# Fitting a minibinder to a strand edge on pyruvate synthase

An exposed β-strand offers backbone hydrogen bonds to almost any strand that lies alongside it. The harder problem is suiting the side chains around it. At this site on pyruvate synthase, greasy aromatic rings sit among lysine, arginine and acidic groups, so a binder must cover nonpolar surface while accommodating charge.

The target sequence is: MFTIRIHGRAGQGCHKAAKIIGRAAFLSGYYVQDSVVYGPERRGAPVESFVRIDNKPITERGFIINPDFILIFDDSLEYKTILQDCSESMLIINTKMPKKKFQKFVKSISVIDANDLSKEILGETLPNTMMLGALVKKFNKLSLKVIEKAIDIEIGELKTENKEALHQGYKKVR

The 66-residue starting binder is: RFIYLYLKVKLVDKNGEVVGPVWEENYYVPYENKEEIIASHYEDVDDEDIFVEIEVDYEEFDPDDF

Backbone model:
Amino acid sequence: MFTIRIHGRAGQGCHKAAKIIGRAAFLSGYYVQDSVVYGPERRGAPVESFVRIDNKPITERGFIINPDFILIFDDSLEYKTILQDCSESMLIINTKMPKKKFQKFVKSISVIDANDLSKEILGETLPNTMMLGALVKKFNKLSLKVIEKAIDIEIGELKTENKEALHQGYKKVR
Amino acid sequence: RFIYLYLKVKLVDKNGEVVGPVWEENYYVPYENKEEIIASHYEDVDDEDIFVEIEVDYEEFDPDDF
């Protein structure tokens, strides 16, 4: 089983990102489950989404405690708490901070500034598809092409712009 | 046939108040798995004062979309 946990705030596209990954993994021949969890407060509140990918049917549900990948869409989140006891997870974080800021929490760190460039491409600060491009660079079981197909299905507007954001995320992640 | 199964799952008390986080889940599964997946959520609740509310929807896959 391969697992992804995504952290963001309401409006940053965390659930949509999980659905795009899930669709792409299904189109690639995997068994897939995606989910989102939230409390009663939605506006600006922390949101978590999850993707489980396997070669066999998935029977697990709920929180992913120690995922293979952690994606953090907003560096104002409590990332110290998010990363606690996840030292073997691969971190991809939307931040201008240097990698060294995260070294005491996880062994594998990738950074990308998905705010300024996504605003330029999409006309709004929406980091989700750029963060997916960063994921595809680091997770070689899904291609950019299959994610583009998933974008065509899951995103209603600005498909071309979201595909450009995807490709820039792939190119720019450090 | 395969479906994209959507569940929105809430735990509520005897007054209908939500007593925890809300889950939205999606499954890419054969249609025959739908009832088993739904039923499993009720088996996880072991408190007589807590009830499960599930909103269910699904869409069928067109085989030609592959």

All complexes here are modelled, and every binding outcome is a prediction drawn from them, not a measurement.

The binder's second strand pairs with target Asp34, Val36 and Tyr38. Its first helix faces the loop bearing target Arg61, while its tail reaches the helix bearing target Arg23 and Phe26. Each trial edits the best design so far, called the incumbent, and only edits that rank higher are carried forward.

## E25K and S40D

What comes of reversing a charge on the second strand and adding an acid to the helix? The pair is expected to hurt. Binder Lys25 rests on target Ser35 as the glutamate did, but Asp40 scarcely reaches target Arg61, which Ser40 hydrogen-bonded. Binder His41 also loses that arginine, so weaker helix anchoring may contribute.

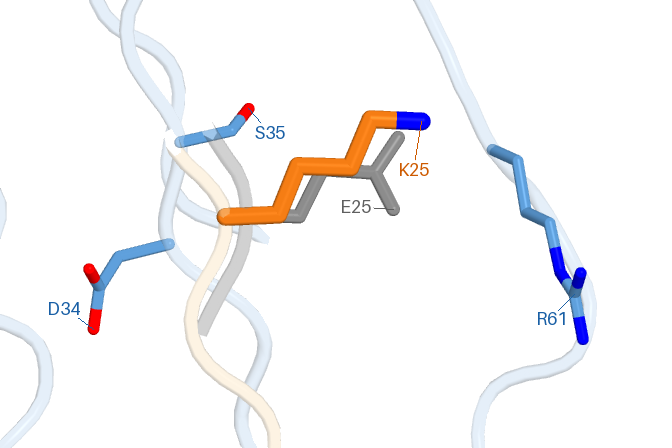
E25K near target Asp34, Ser35 and Arg61, with the old side chain gray, the new one orange and target residues blue. Dashes in these pictures mark polar contacts in a single prediction; the text counts only contacts that most of the models share.

## N26L and F66D

How do a greasier second strand and a more acidic tail fare? They rank lower. Binder Leu26 keeps the backbone bond to target Asp34 but lacks asparagine's other contacts there. Asp66 abandons target Phe26 and Leu27, a nonpolar patch better suited to phenylalanine. Either edit could be responsible.

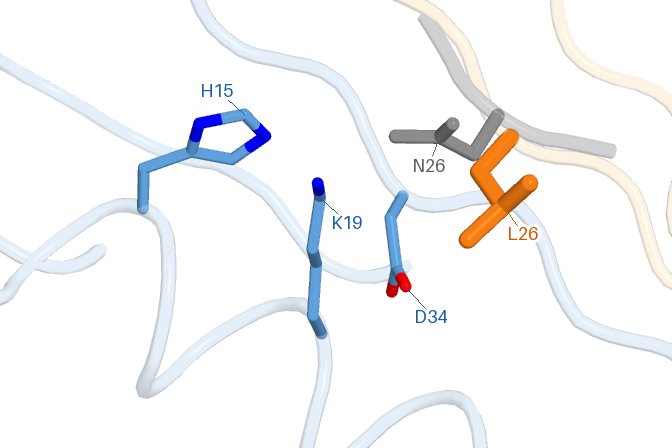
N26L beside target His15, Lys19 and Asp34.

## F2M

Can methionine stand in for a ring on the first strand? Predicted affinity barely moves. Binder Met2 lies against target Phe26 just as Phe2 does, suggesting that a flexible hydrophobic chain suffices.

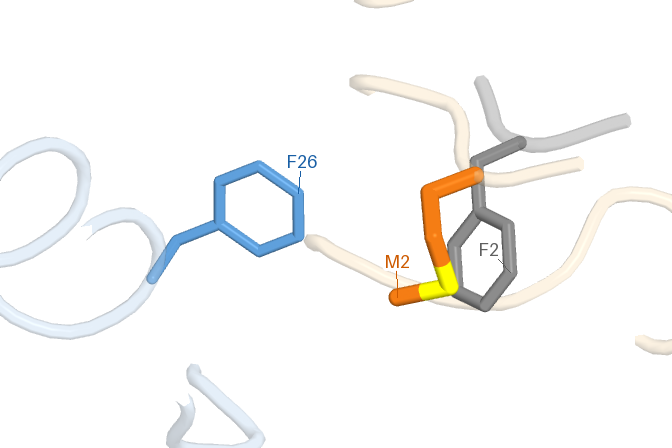
F2M beside target Phe26.

## V22A

What if this second-strand valine shrinks? The edit is predicted to be harmless. Binder Ala22 gives up packing against target Tyr38 but retains their backbone hydrogen bond, probably the more important interaction. Neighboring binder Trp23 also sheds some contacts without evident cost.

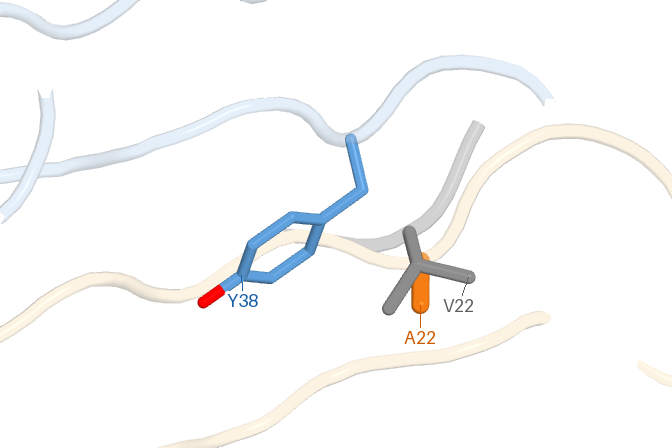
V22A beside target Tyr38.

## W23E and S40Y

What follows from removing a ring from the second strand and adding one to the helix? The predicted loss is large. Binder Trp23 spreads across target Ser35, Val37, Phe50, Gly62 and Phe63, whereas Glu23 keeps only Val37. A carboxylate is a poor cover for this largely nonpolar surface. However, binder Tyr40 also trades a hydrogen bond to target Arg61 for packing, so the cost may be shared.

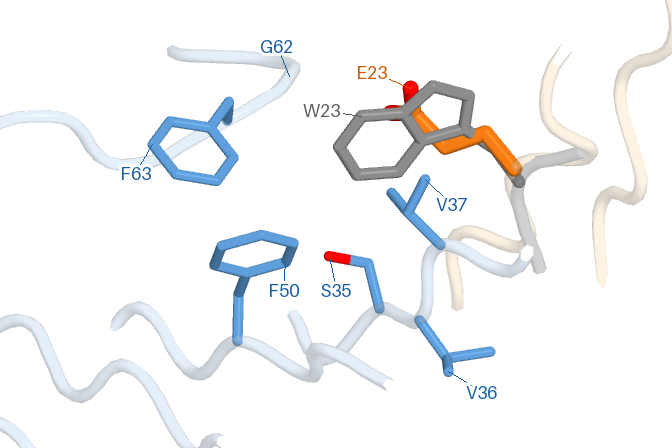
W23E among target Ser35, Val36, Val37, Phe50, Gly62 and Phe63.

## Y6N

Does this first-strand tyrosine matter? No real change is predicted. Neither Tyr6 nor Asn6 of the binder holds a lasting target contact. The salt bridge from binder Glu59 to target Arg23 disappears, hinting that it is dispensable.

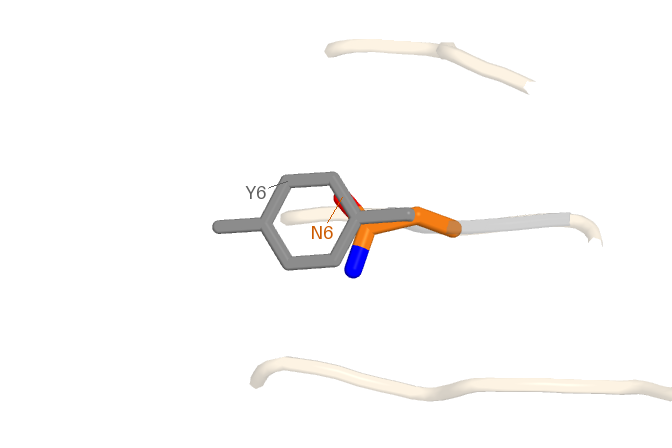
Y6N, with no target residue near enough to draw.

## Y28Q and H41N

How do amides serve in place of rings on the second strand and helix? They are expected to reduce affinity. Binder Tyr28 nestles against target Gly22, Arg23, Phe26 and Val32 and hydrogen-bonds to Arg23; Gln28 touches only target Phe26 and Tyr31. Meanwhile, binder Asn41 barely reaches target Arg61, and binder Asp44 loses its salt bridge there, so two regions suffer together.

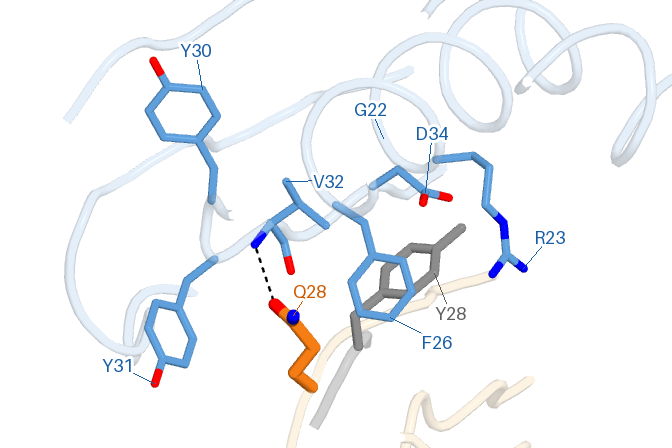
Y28Q among target Gly22, Arg23, Phe26, Tyr30, Tyr31, Val32 and Asp34.

## Y28I and I37E

What about isoleucine at that strand position, with a new acid on the helix? This combination is predicted to be harmful. Binder Ile28, like glutamine, reaches only target Phe26 and Tyr31, suggesting that hydrophobicity cannot replace tyrosine's shape and hydroxyl. Binder Glu37 forms a salt bridge to target Arg61 where isoleucine had no stable contact, but binder Asp44 loses its own.

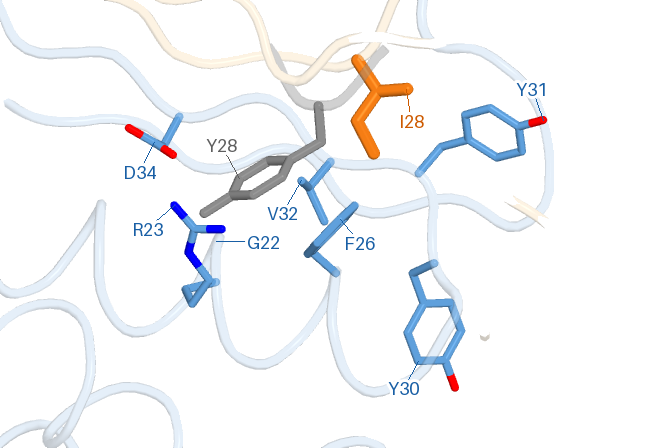
Y28I among target Gly22, Arg23, Phe26, Tyr30, Tyr31, Val32 and Asp34.

## Y4K

What does a positive charge on the first strand do? It brings a predicted gain and joins the incumbent. Binder Tyr4 only grazes target Lys19, Arg23 and Asp34, while Lys4 reaches target Glu154 to form a salt bridge. That attraction apparently outweighs sitting near the positive target Arg23.

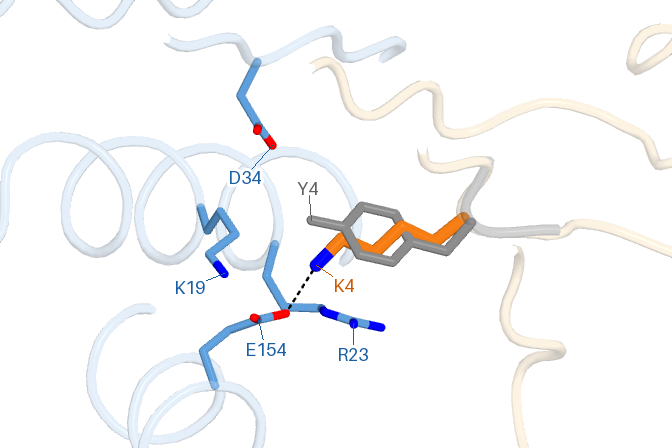
Y4K near target Lys19, Arg23, Asp34 and Glu154.

## E24K

How does lysine fare midway along the second strand? It is expected to hurt. Binder Lys24 keeps the backbone bond to target Val36 and still leans on Tyr38, but loses glutamate's hydrogen bond to Tyr38 and its packing with His15 and Val36. This spot seems to prefer a hydrogen-bond acceptor.

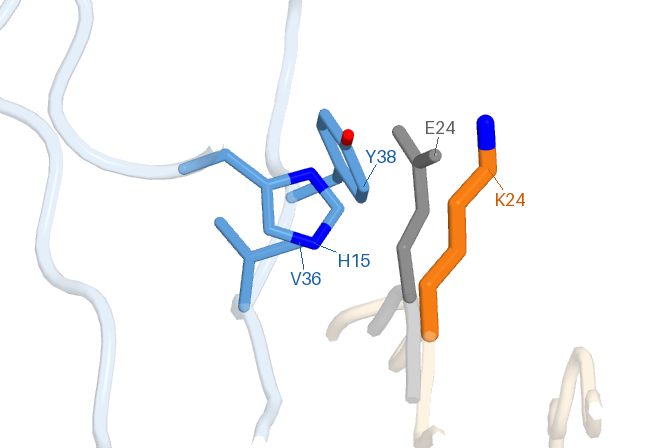
E24K beside target His15, Val36 and Tyr38.

## K8E and N26H

What happens with an acid on the first strand and histidine on the second? The design ranks lower. Binder Lys8 only brushes target Tyr38, and Glu8 has no lasting contact. Binder His26 preserves asparagine's bonds to target Asp34 and adds packing on Lys19, though binder Glu24 stops packing on target Tyr38. These contacts do not clearly explain the result.

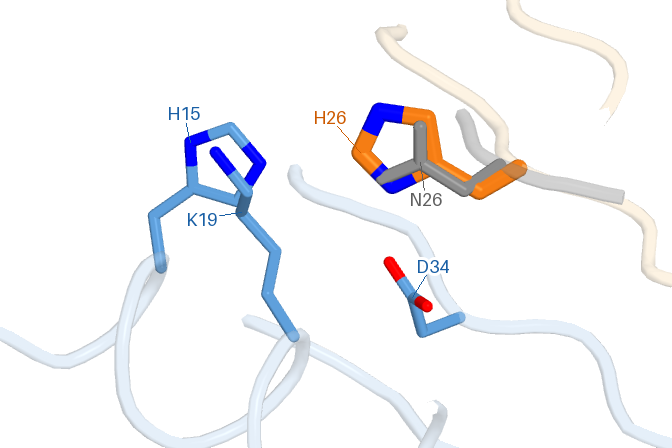
N26H beside target His15, Lys19 and Asp34.

## V22I

Does a slightly bigger branch on the second strand matter? The ranking is essentially unchanged. Binder Ile22 keeps valine's backbone bond and packing with target Tyr38. As with alanine, side-chain size seems unimportant.

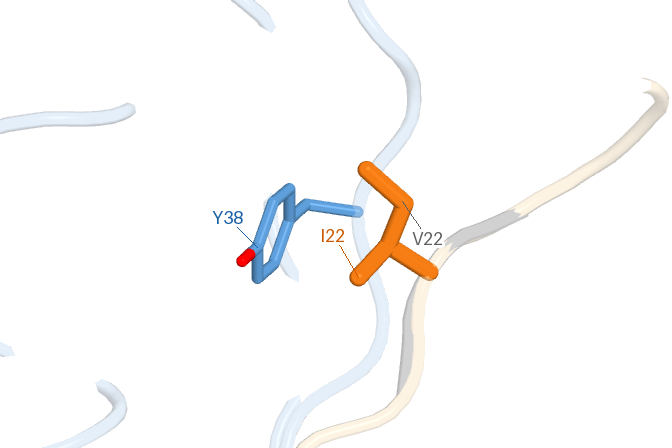
V22I beside target Tyr38.

## N26G and F61I

What results from glycine in the second strand and isoleucine in the tail loop? The pair is expected to enhance affinity, and both enter the incumbent. Binder Gly26 retains only the backbone bond to target Asp34, while Ile61 covers target Phe26 as phenylalanine did. Binder Lys4 switches its salt bridge from target Glu154 to Asp34. Glycine may make room for this, although neither edit is tested alone.

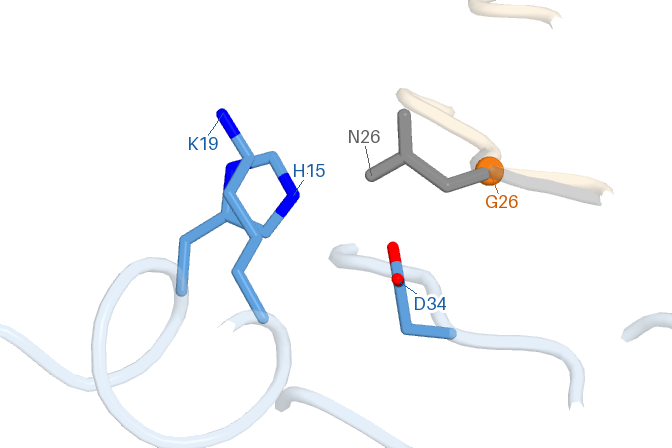
N26G beside target His15, Lys19 and Asp34.

## K4L and E24F

How do hydrophobic replacements for charges on the first and second strands perform? They rank far lower. Binder Leu4 cannot form lysine's salt bridge to target Asp34. Binder Phe24 keeps its backbone bond and packs against target Val36 and Tyr38, but loses His15 and the hydrogen bond to Tyr38. Both polar losses plausibly contribute.

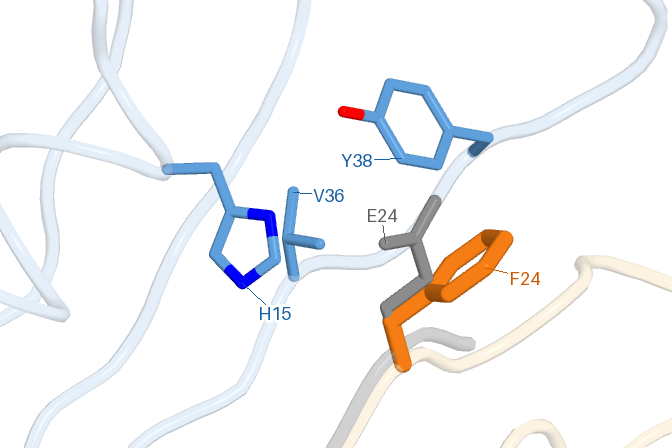
E24F beside target His15, Val36 and Tyr38.

## E25F and G26H

What do adjacent rings on the second strand bring? The outcome is a predicted loss. Binder Phe25 packs against target Ser35 and Arg61, which glutamate hardly reaches, and His26 adds contacts with target Lys19 and Asp34. Yet binder Lys4 retreats from target Asp34 to Glu154, and binder Tyr28 loses a hydrogen bond to target Arg23. The added bulk may displace more useful interactions.

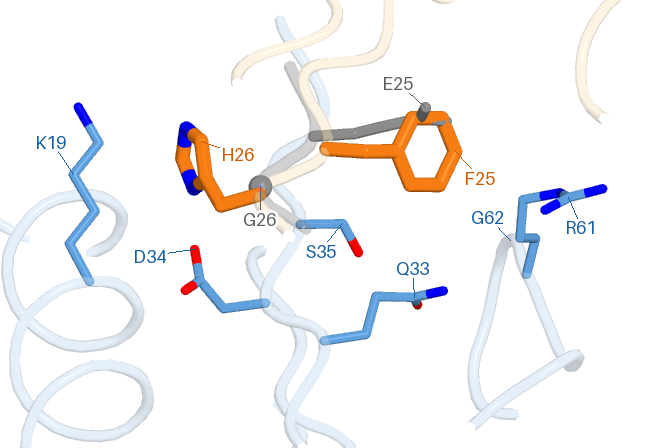
G26H and E25F near target Lys19, Gln33, Asp34, Ser35, Arg61 and Gly62.

## E25Y and Y28K

What if the second strand gains one tyrosine and swaps another for lysine? This is expected to hurt badly. Binder Tyr25 gains packing on target Gln33, Ser35 and Arg61 and a hydrogen bond to the Gly62 backbone. But binder Lys28 places a positive charge beside target Arg23, where tyrosine made hydrogen bonds. Salt bridges from binder Lys4 and Glu59 also vanish. Repulsion is a likely contributor, though not isolated here.

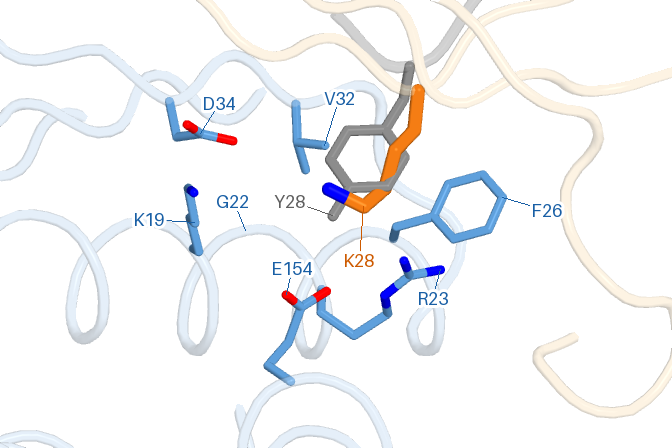
Y28K near target Lys19, Gly22, Arg23, Phe26, Val32, Asp34 and Glu154.

## K4Y and E59N

What comes of restoring tyrosine on the first strand and neutralizing an acid on the third? Predicted binding stays about level, so the incumbent stands. Binder Asn59 drops the salt bridge to target Arg23. Binder Tyr4, unlike in the starting design, packs on target Lys19 and Asp34 and hydrogen-bonds to Asp34. With glycine at binder position 26, that may substitute for lysine's salt bridge.

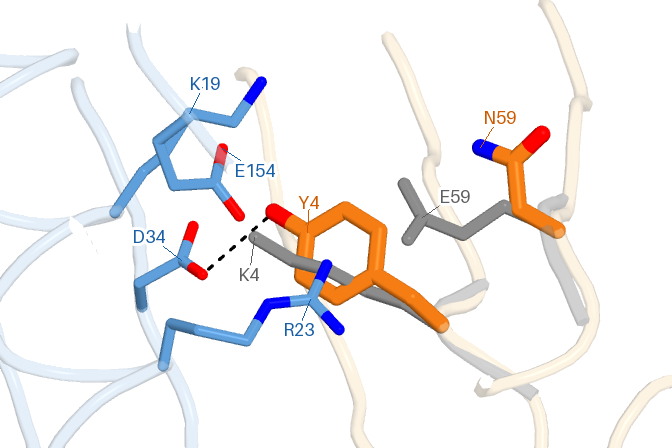
K4Y and E59N, with target Lys19, Arg23, Asp34 and Glu154 drawn.

## K4M

Can methionine, similar in length but uncharged, replace this first-strand lysine? It is expected to reduce affinity sharply. Binder Met4 scarcely touches target Asp34, and the salt bridge is gone. Escaping the like charge of target Arg23 does not compensate, suggesting that this position needs a polar tip.

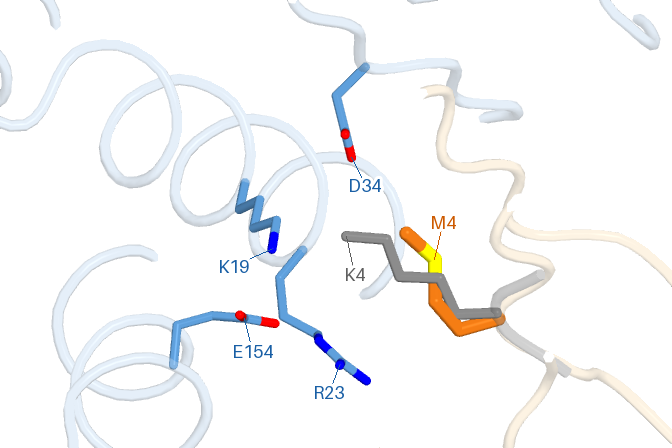
K4M near target Lys19, Arg23, Asp34 and Glu154.

## What this target wants

The best design carries Y4K, N26G and F61I. It ranks far higher than the start, and its interface is predicted with confidence.

Its sequence is: RFIKLYLKVKLVDKNGEVVGPVWEEGYYVPYENKEEIIASHYEDVDDEDIFVEIEVDYEEIDPDDF

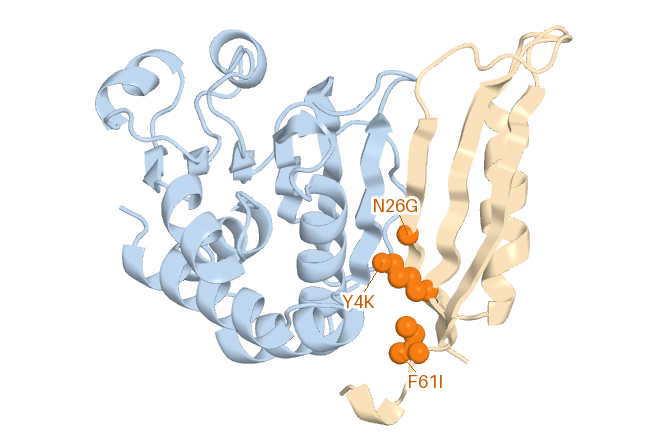
The final complex, with the target pale blue, the binder pale orange and side chains that differ from the start as orange spheres.

The predictions favor a strand paired through binder positions 22, 24 and 26 with target Tyr38, Val36 and Asp34. Along it, they favor binder Trp23 over the target patch around Val37, Phe50 and Phe63, Glu24 accepting a hydrogen bond from target Tyr38, and Tyr28 against target Arg23 and Phe26. The evidence for both aromatics comes from paired edits.

Target Asp34 appears to want a hydrogen-bond donor at binder position 4, either lysine or tyrosine, with glycine at binder position 26 perhaps leaving room. The best model also keeps binder Ser40, His41 and Asp44 around target Arg61, and nonpolar binder residues 2, 61 and 66 on target Phe26. Binder positions 2, 6 and 22 tolerate the substitutions tried.

The predictions argue against methionine or leucine at binder position 4, lysine at 24 or 28, and added bulk at 25 and 26, where extra contacts come with lower rankings.